# A nanobody against a DM2 domain-containing protein

A protein surface that mixes flexible, positively charged side chains with exposed hydrophobic ones poses a double problem: a binder must cover the nonpolar groups without stranding a charge away from water. The site studied here, on a DM2 domain-containing protein from Erythrobacteraceae, was of this kind. All structures and binding outcomes below were computed, and none was measured.

Target: MAGKNNALQKPVNVSSELQAVIGVATATRAQVTSKVWEYIKANGLQDSKDKRQINPDAKLGAVVGKDQLSMFKMTAAVSKHLS

Starting nanobody: EVQLVESGGGLVQPGGSLRLSCTTSTSIFRKLPVGWYRQAPGKQRELVASIFDDGSTDYADSMKGRFTISRDNARNTVFLEMNNLTTEDTAVYYCNAMYLVGGEPVGSYWGQGTQVTVSS

Folding the sequences together gives this model.
């Protein structure tokens, strides 16, 4: 079942800190990424001069750190909260 | 749906080199920011290198100039060249491409990974 059961389709457990951001305790990795981006856009967390950079608020900062970071470093930090 | 396929992994001796590829059939890949990540057994997934839509690159400090990310838009492919490999580089390597709508990221795609094993 390659393709249909790739790593993106397997549910993962979400840490309590990340649950505060995305509102679910389990999700696929694709869903986690989408929900984090929904949160970022809803709260205006992309840097106005460089949309590749994220300026975390308090909730997202508990997951990724409070300093500005790139979208890819954010993705790495979010991955640490999935199991 | 966009699917990313990593390739180029395998068994290599310490000091050796490998070139990983991340390929998709869709032309939208040409402009997508892409990151290479790795995950060793029992460890968390970590960013290795990234290439942005303007061609700029960034590397994790631990790679110390041994890894190079590049892209070939004609082939819809992003490469990770890995040199002077050590056993600590053994991991599954994943690519991640950011999905853009109107030039803004809204999600991303992960590949299934390619195994790199550095062993004498």
């Amino acid at each position: 079942m390659a393709g249909k059961n790739n790593a993106l389709q397997k549910p993962v457990n979400v840490s309590s800190e990340l649950q505060a951001v995305i509102g679910v305790a389990t999700a696929t990795r694709a869903q986690v990424t989408s929900k984090v981006w929904e949160y970022i856009k809803a709260n205006g967390l992309q840097d106005s001069k460089d949309k590749r950079q994220i300026n975390p608020d308090a909730k997202l900062g508990a997951v990724v750190g409070k300093d500005q970071l790139s979208m890819f470093k954010m993705t790495a930090a979010v991955s640490k909260h999935l199991s | 749906e966009v699917q990313l396929v990593e390739s180029g992994g395998g068994l290599v001796q310490p000091g050796g080199s490998l070139r990983l590829s991340c390929t998709t059939s869709t032309s939208i890949f040409r402009k997508l920011p892409v990151g290479w990540y790795r995950q060793a057994p029992g460890k968390q997934r970590e960013l290795v290198a990234s290439i942005f839509d303007d061609g700029s690159t960034d590397y994790a400090d631990s790679m110390k100039g041994r890894f190079t990310i590049s892209r070939d838009n004609a082939r819809n492919t992003v490469f990770l060249e890995m040199n002077n490999l050590t056993t600590e580089d053994t991991a599954v390597y994943y690519c991640n491409a950011m999905y853009l709508v109107g030039g803004e990221p809204v999600g991303s795609y992960w590949g299934q990974g390619t195994q790199v094993t550095v062993s004498s």

Each round tested an edit against the parent sequence, meaning the best design up to that point. Numbering ran sequentially along each chain and followed no antibody scheme.

## The CDR3 and CDR1 loops

The starting nanobody could not be placed reliably on the target, so its residues had no assignable contacts. Round 1 introduced p.Glu104Tyr in CDR3, and the predicted stability of the complex stayed about the same. The tyrosine lay against target Lys41 and Gln46, apparently to little benefit.

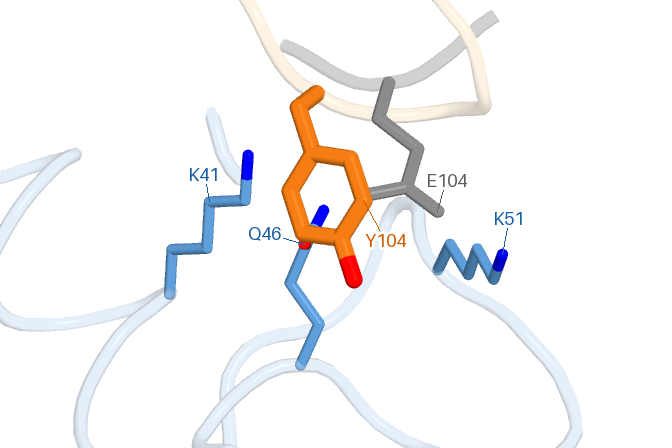
The p.Glu104Tyr edit, with the old side chain in gray, the new one in orange, and target Lys41, Gln46 and Lys51 in blue. Each close-up shows one of several predicted models, with close polar atoms joined by dashes; a bond that most other predictions lack is treated as absent in the text.

In round 2, p.Val106Phe enlarged a hydrophobic side chain in the same loop. It was predicted neither to stabilize nor to destabilize the complex, and the binder's placement remained uncertain.

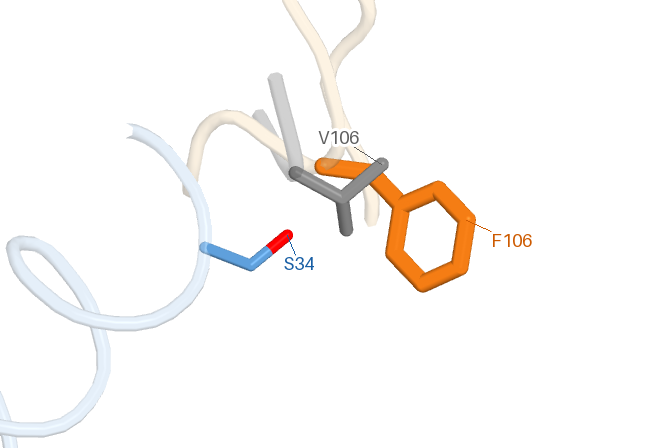
The p.Val106Phe edit and target Ser34, with the old binder superimposed on the new pose.

Round 3 added a charge to CDR3 through p.Gly107Glu. Computed stability was essentially unchanged. Although the site was rich in lysine, the glutamate found no consistent partner.

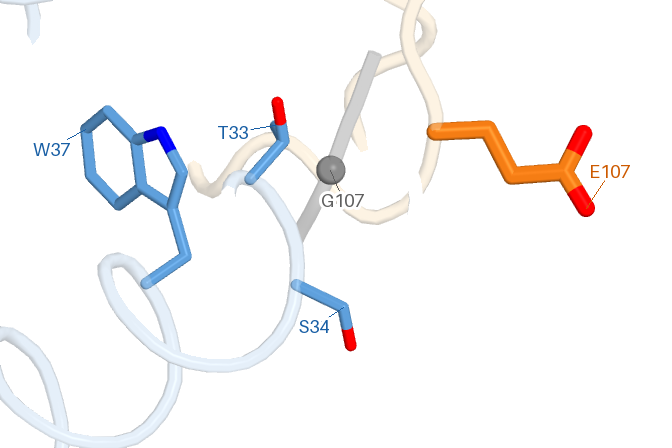
The p.Gly107Glu edit with target Thr33, Ser34 and Trp37.

Round 4 placed an acid in CDR1 with p.Gly35Asp. The prediction was again neutral, and no dependable binding arrangement emerged.

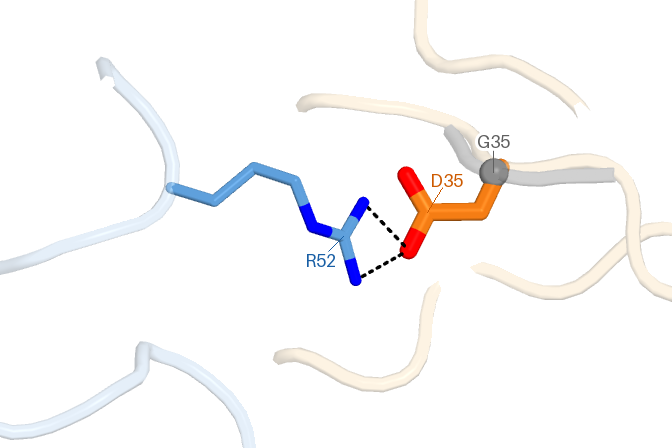
The p.Gly35Asp edit and target Arg52, with the old binder superimposed on the new pose.

The adjacent residue was shortened in round 5 by p.Val34Ala. This left predicted stability where it had been, with the binder's position still unresolved.

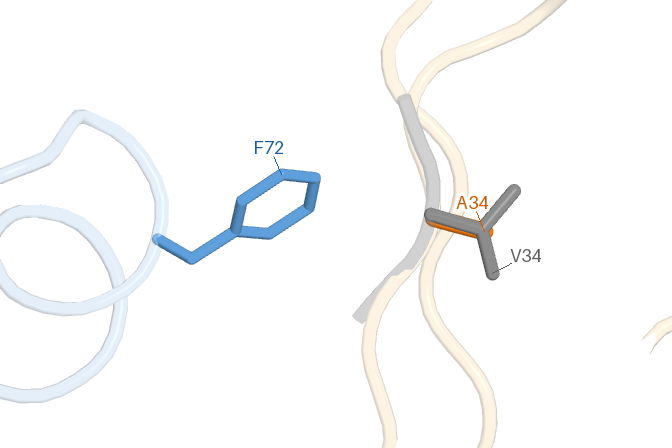
The p.Val34Ala edit with target Phe72.

Round 6 returned to CDR3 with p.Val106Ile, which had no appreciable effect on modelled stability. The isoleucine only grazed target Ser34. None of the edits so far was carried forward.

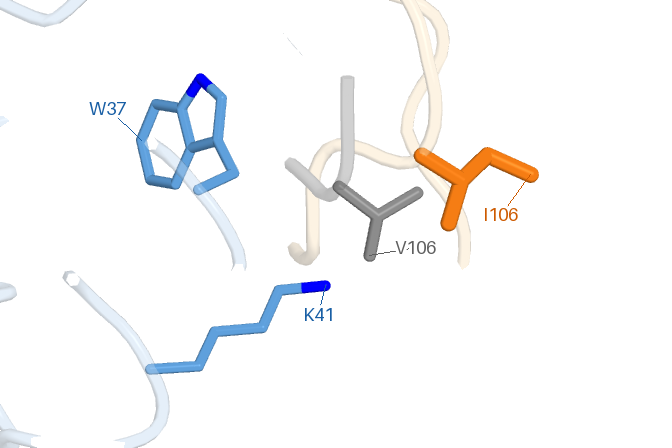
The p.Val106Ile edit with target Trp37 and Lys41.

In round 7, p.Pro33Asp replaced a CDR1 proline that likewise had no defined contacts. The edit was predicted to stabilize the complex greatly, and it entered the parent sequence. Asp33 rested against target Arg52, Met71 and Phe72 and formed a salt bridge with the arginine. Charge pairing offered one explanation, but removing proline, which restricts the backbone and lacks an amide hydrogen, might also have let the loop fit the surface.

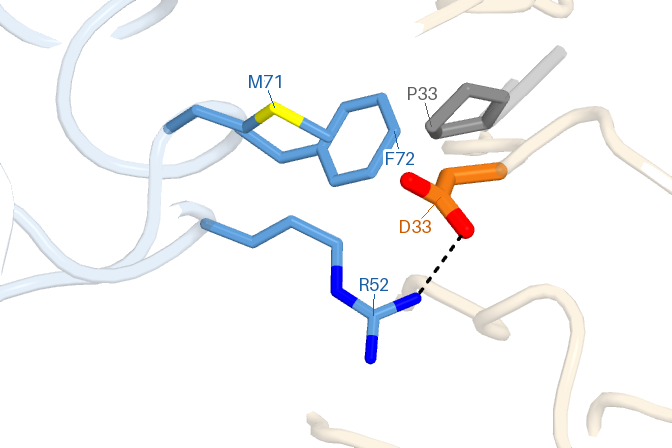
The p.Pro33Asp edit with target Arg52, Met71 and Phe72.

Round 8 applied p.Gly35Asn to a residue in marginal contact with target Phe72. It was predicted to destabilize the complex and was discarded. Asn35 packed against Phe72, but binder Tyr37 and Ser50 lost their contacts with that residue, and Asp33 lost target Met71. A side chain here probably took up room the aromatic ring needed, a cost that aspartate in round 4 would not have revealed without a settled interface.

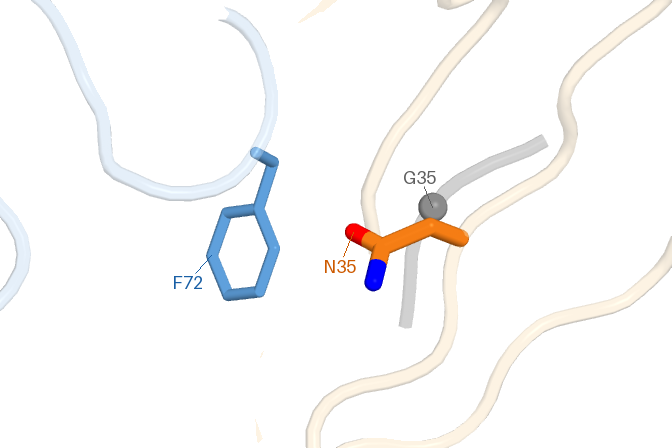
The p.Gly35Asn edit with target Phe72.

With p.Asp33Ser, round 9 removed the aspartate that paired with target Arg52 and touched Met71 and Phe72. The complex was predicted to be about as stable as before, and the parent sequence kept Asp33. Serine contacted only Phe72, while binder Leu100 gained a contact with Arg52. The salt bridge thus appeared dispensable, suggesting that the loss of proline had mattered more.

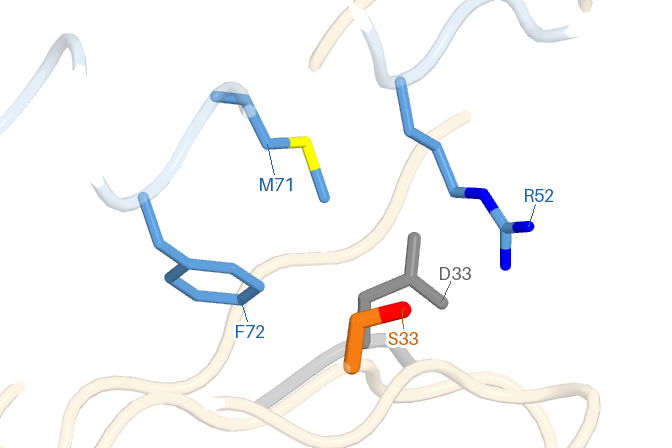
The p.Asp33Ser edit with target Arg52, Met71 and Phe72.

## CDR2 and CDR3 around target Met71 and Lys73

In round 10, p.Asp58Glu lengthened a CDR2 acid that already formed a salt bridge with target Lys73. This edit was predicted to stabilize the complex and was carried forward. Glu58 kept the bridge, packed against the lysine and made a hydrogen bond to target Ser70. The extra methylene probably supplied the reach for these interactions without altering the charge.

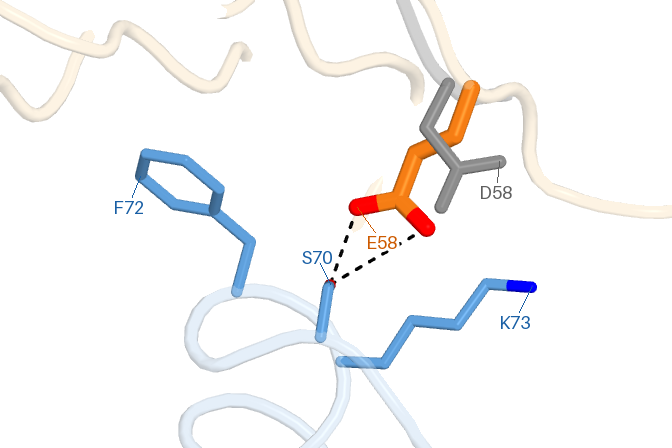
The p.Asp58Glu edit with target Ser70, Phe72 and Lys73.

Round 11 tested p.Leu100Tyr in CDR3, where the leucine lay against target Met71. The substitution was predicted to destabilize the complex severely, so leucine stayed. Tyr100 touched both Met71 and Arg52 of the target, but binder Asp33 lost its contact with Met71. The larger, rigid ring may have crowded this part of the interface, although the contacts alone did not explain so large a penalty.

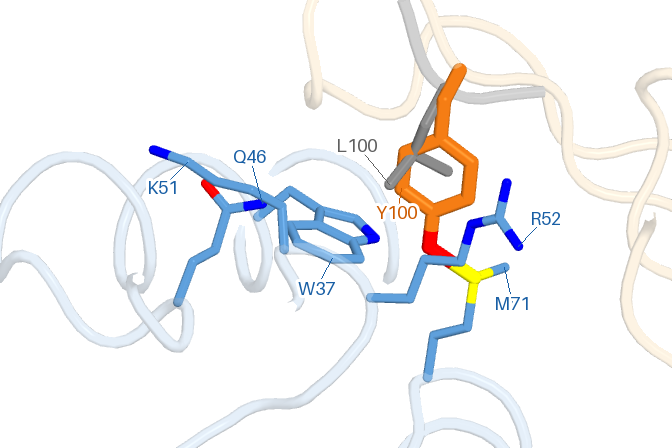
The p.Leu100Tyr edit with target Trp37, Gln46, Lys51, Arg52 and Met71.

The edit in round 12, p.Tyr59Phe, removed the hydroxyl from a CDR2 residue that merely brushed target Lys73. Predicted stability hardly moved, and tyrosine was retained. Phenylalanine made the same glancing contact, consistent with a peripheral position.

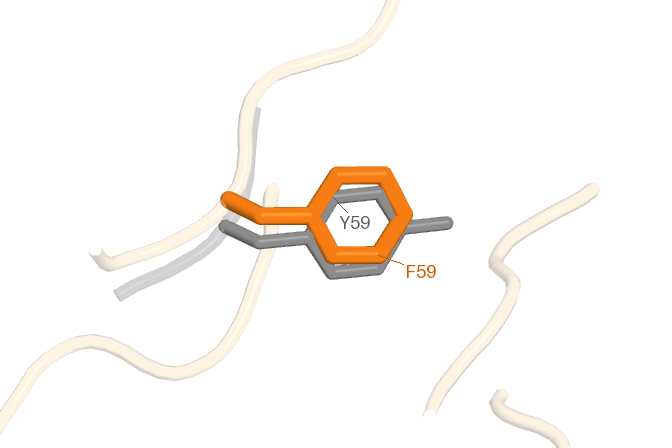
The p.Tyr59Phe edit, with no target residue near enough to be drawn.

## The loops facing target Trp37, Lys41 and Phe72

Round 13 introduced p.Pro105Phe at a CDR3 proline that rested on target Trp37. The change was predicted to stabilize the complex and joined the parent sequence. Phe105 retained the tryptophan contact and also reached target Thr33. Its broad ring probably covered more of this helix face, though greater backbone freedom could also have contributed.

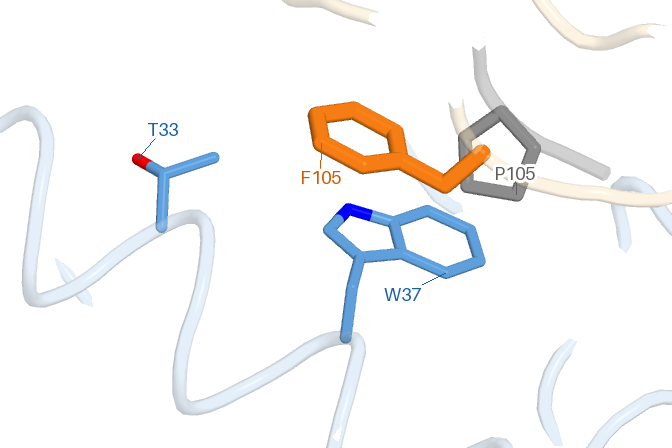
The p.Pro105Phe edit with target Thr33 and Trp37.

In round 14, p.Phe52Tyr added a hydroxyl to a CDR2 ring lying against target Arg52 and Phe72. The computed effect was neutral, and Phe52 remained. Tyrosine touched the same residues, suggesting that the shared ring did the work.

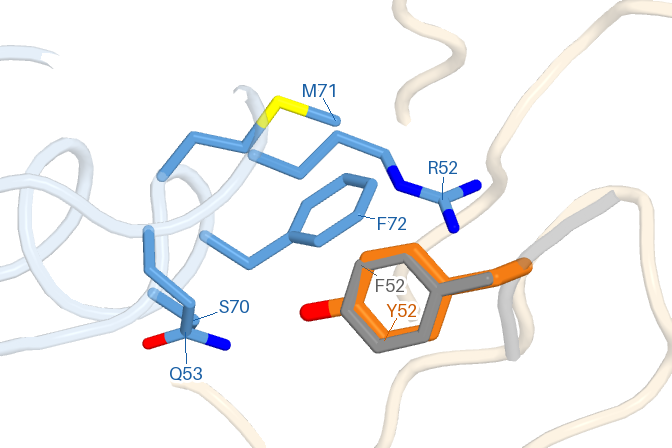
The p.Phe52Tyr edit with target Arg52, Gln53, Ser70, Met71 and Phe72.

Round 15 used p.Asp33Gly to delete the side chain that bridged to target Arg52 and contacted Met71 and Phe72. The complex was predicted to be similarly stable, and the edit was not adopted. Glycine scarcely reached Phe72, while binder Phe52 picked up a contact with Met71. Since both serine and glycine could stand in for aspartate, the gain in round 7 most plausibly came from removing proline, with neighbours perhaps compensating for the smaller residues.

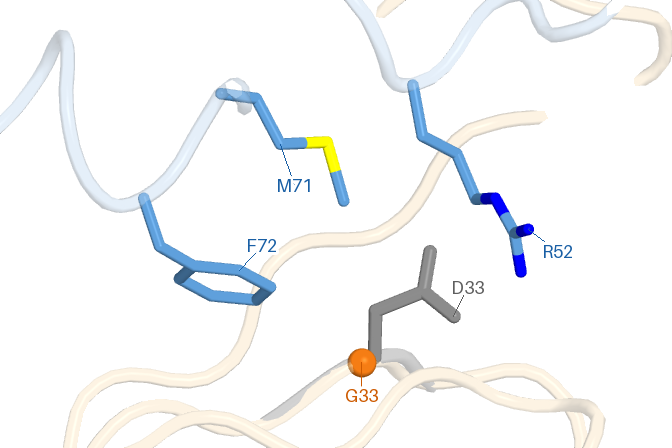
The p.Asp33Gly edit with target Arg52, Met71 and Phe72.

In round 16, p.Glu104Leu replaced a CDR3 glutamate that formed a salt bridge with target Lys41. No clear change in stability was predicted, so the parent sequence stood. Leucine packed against the lysine instead. An exposed ion pair often contributes little because water competes for both charges, which may explain why a nonpolar contact served equally well.

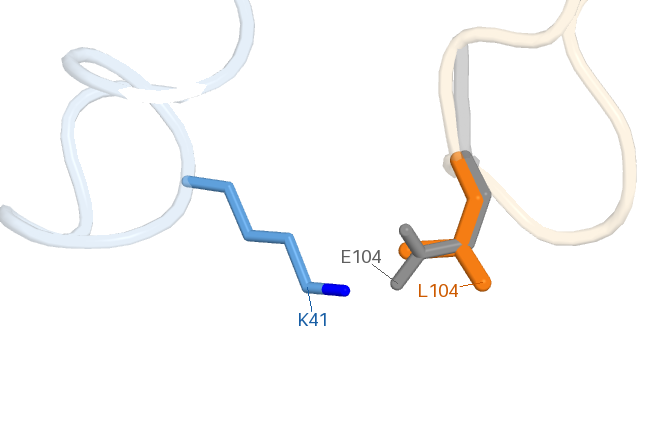
The p.Glu104Leu edit with target Lys41.

## The interface as a whole

The best design carried p.Pro33Asp/p.Asp58Glu/p.Pro105Phe. Together these edits were predicted to stabilize the complex greatly relative to the start, and the interface was modelled with confidence.

Final nanobody: EVQLVESGGGLVQPGGSLRLSCTTSTSIFRKLDVGWYRQAPGKQRELVASIFDDGSTEYADSMKGRFTISRDNARNTVFLEMNNLTTEDTAVYYCNAMYLVGGEFVGSYWGQGTQVTVSS

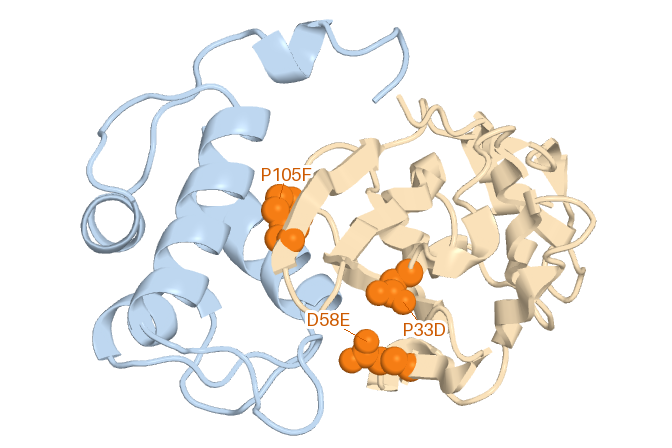
The whole final complex, with the target in pale blue, the binder in pale orange and the side chains that differ from the start as orange spheres.

The predictions favored a binder that surrounded target Phe72 and neighbouring Met71 with largely nonpolar side chains. Binder Tyr37, Leu47, Ser50, Phe52, Met98 and Asp33 met Phe72, with Tyr37 also hydrogen-bonding to its backbone, while Asp33, Met98 and Leu100 covered Met71. Around this core, binder acids paired with target bases: Asp33 and Asp53 with Arg52, Glu58 with Lys73, Glu104 with Lys41, and Glu1 with Lys4. Several of these positions were never edited, so their individual importance remained untested.

Among the edited positions, the predictions favored a residue other than proline at 33, where the small aspartate, serine and glycine all served. They preferred glutamate to the shorter aspartate at 58, facing target Ser70 and Lys73, and phenylalanine to proline at 105, against target Thr33 and Trp37. Either phenylalanine or tyrosine suited 52 and 59, and charge was optional at 104. What they disfavored was added bulk beside target Met71 and Phe72: glycine at binder position 35 and leucine at 100 were best left in place, since asparagine and tyrosine, respectively, gained contacts there at their neighbours' expense.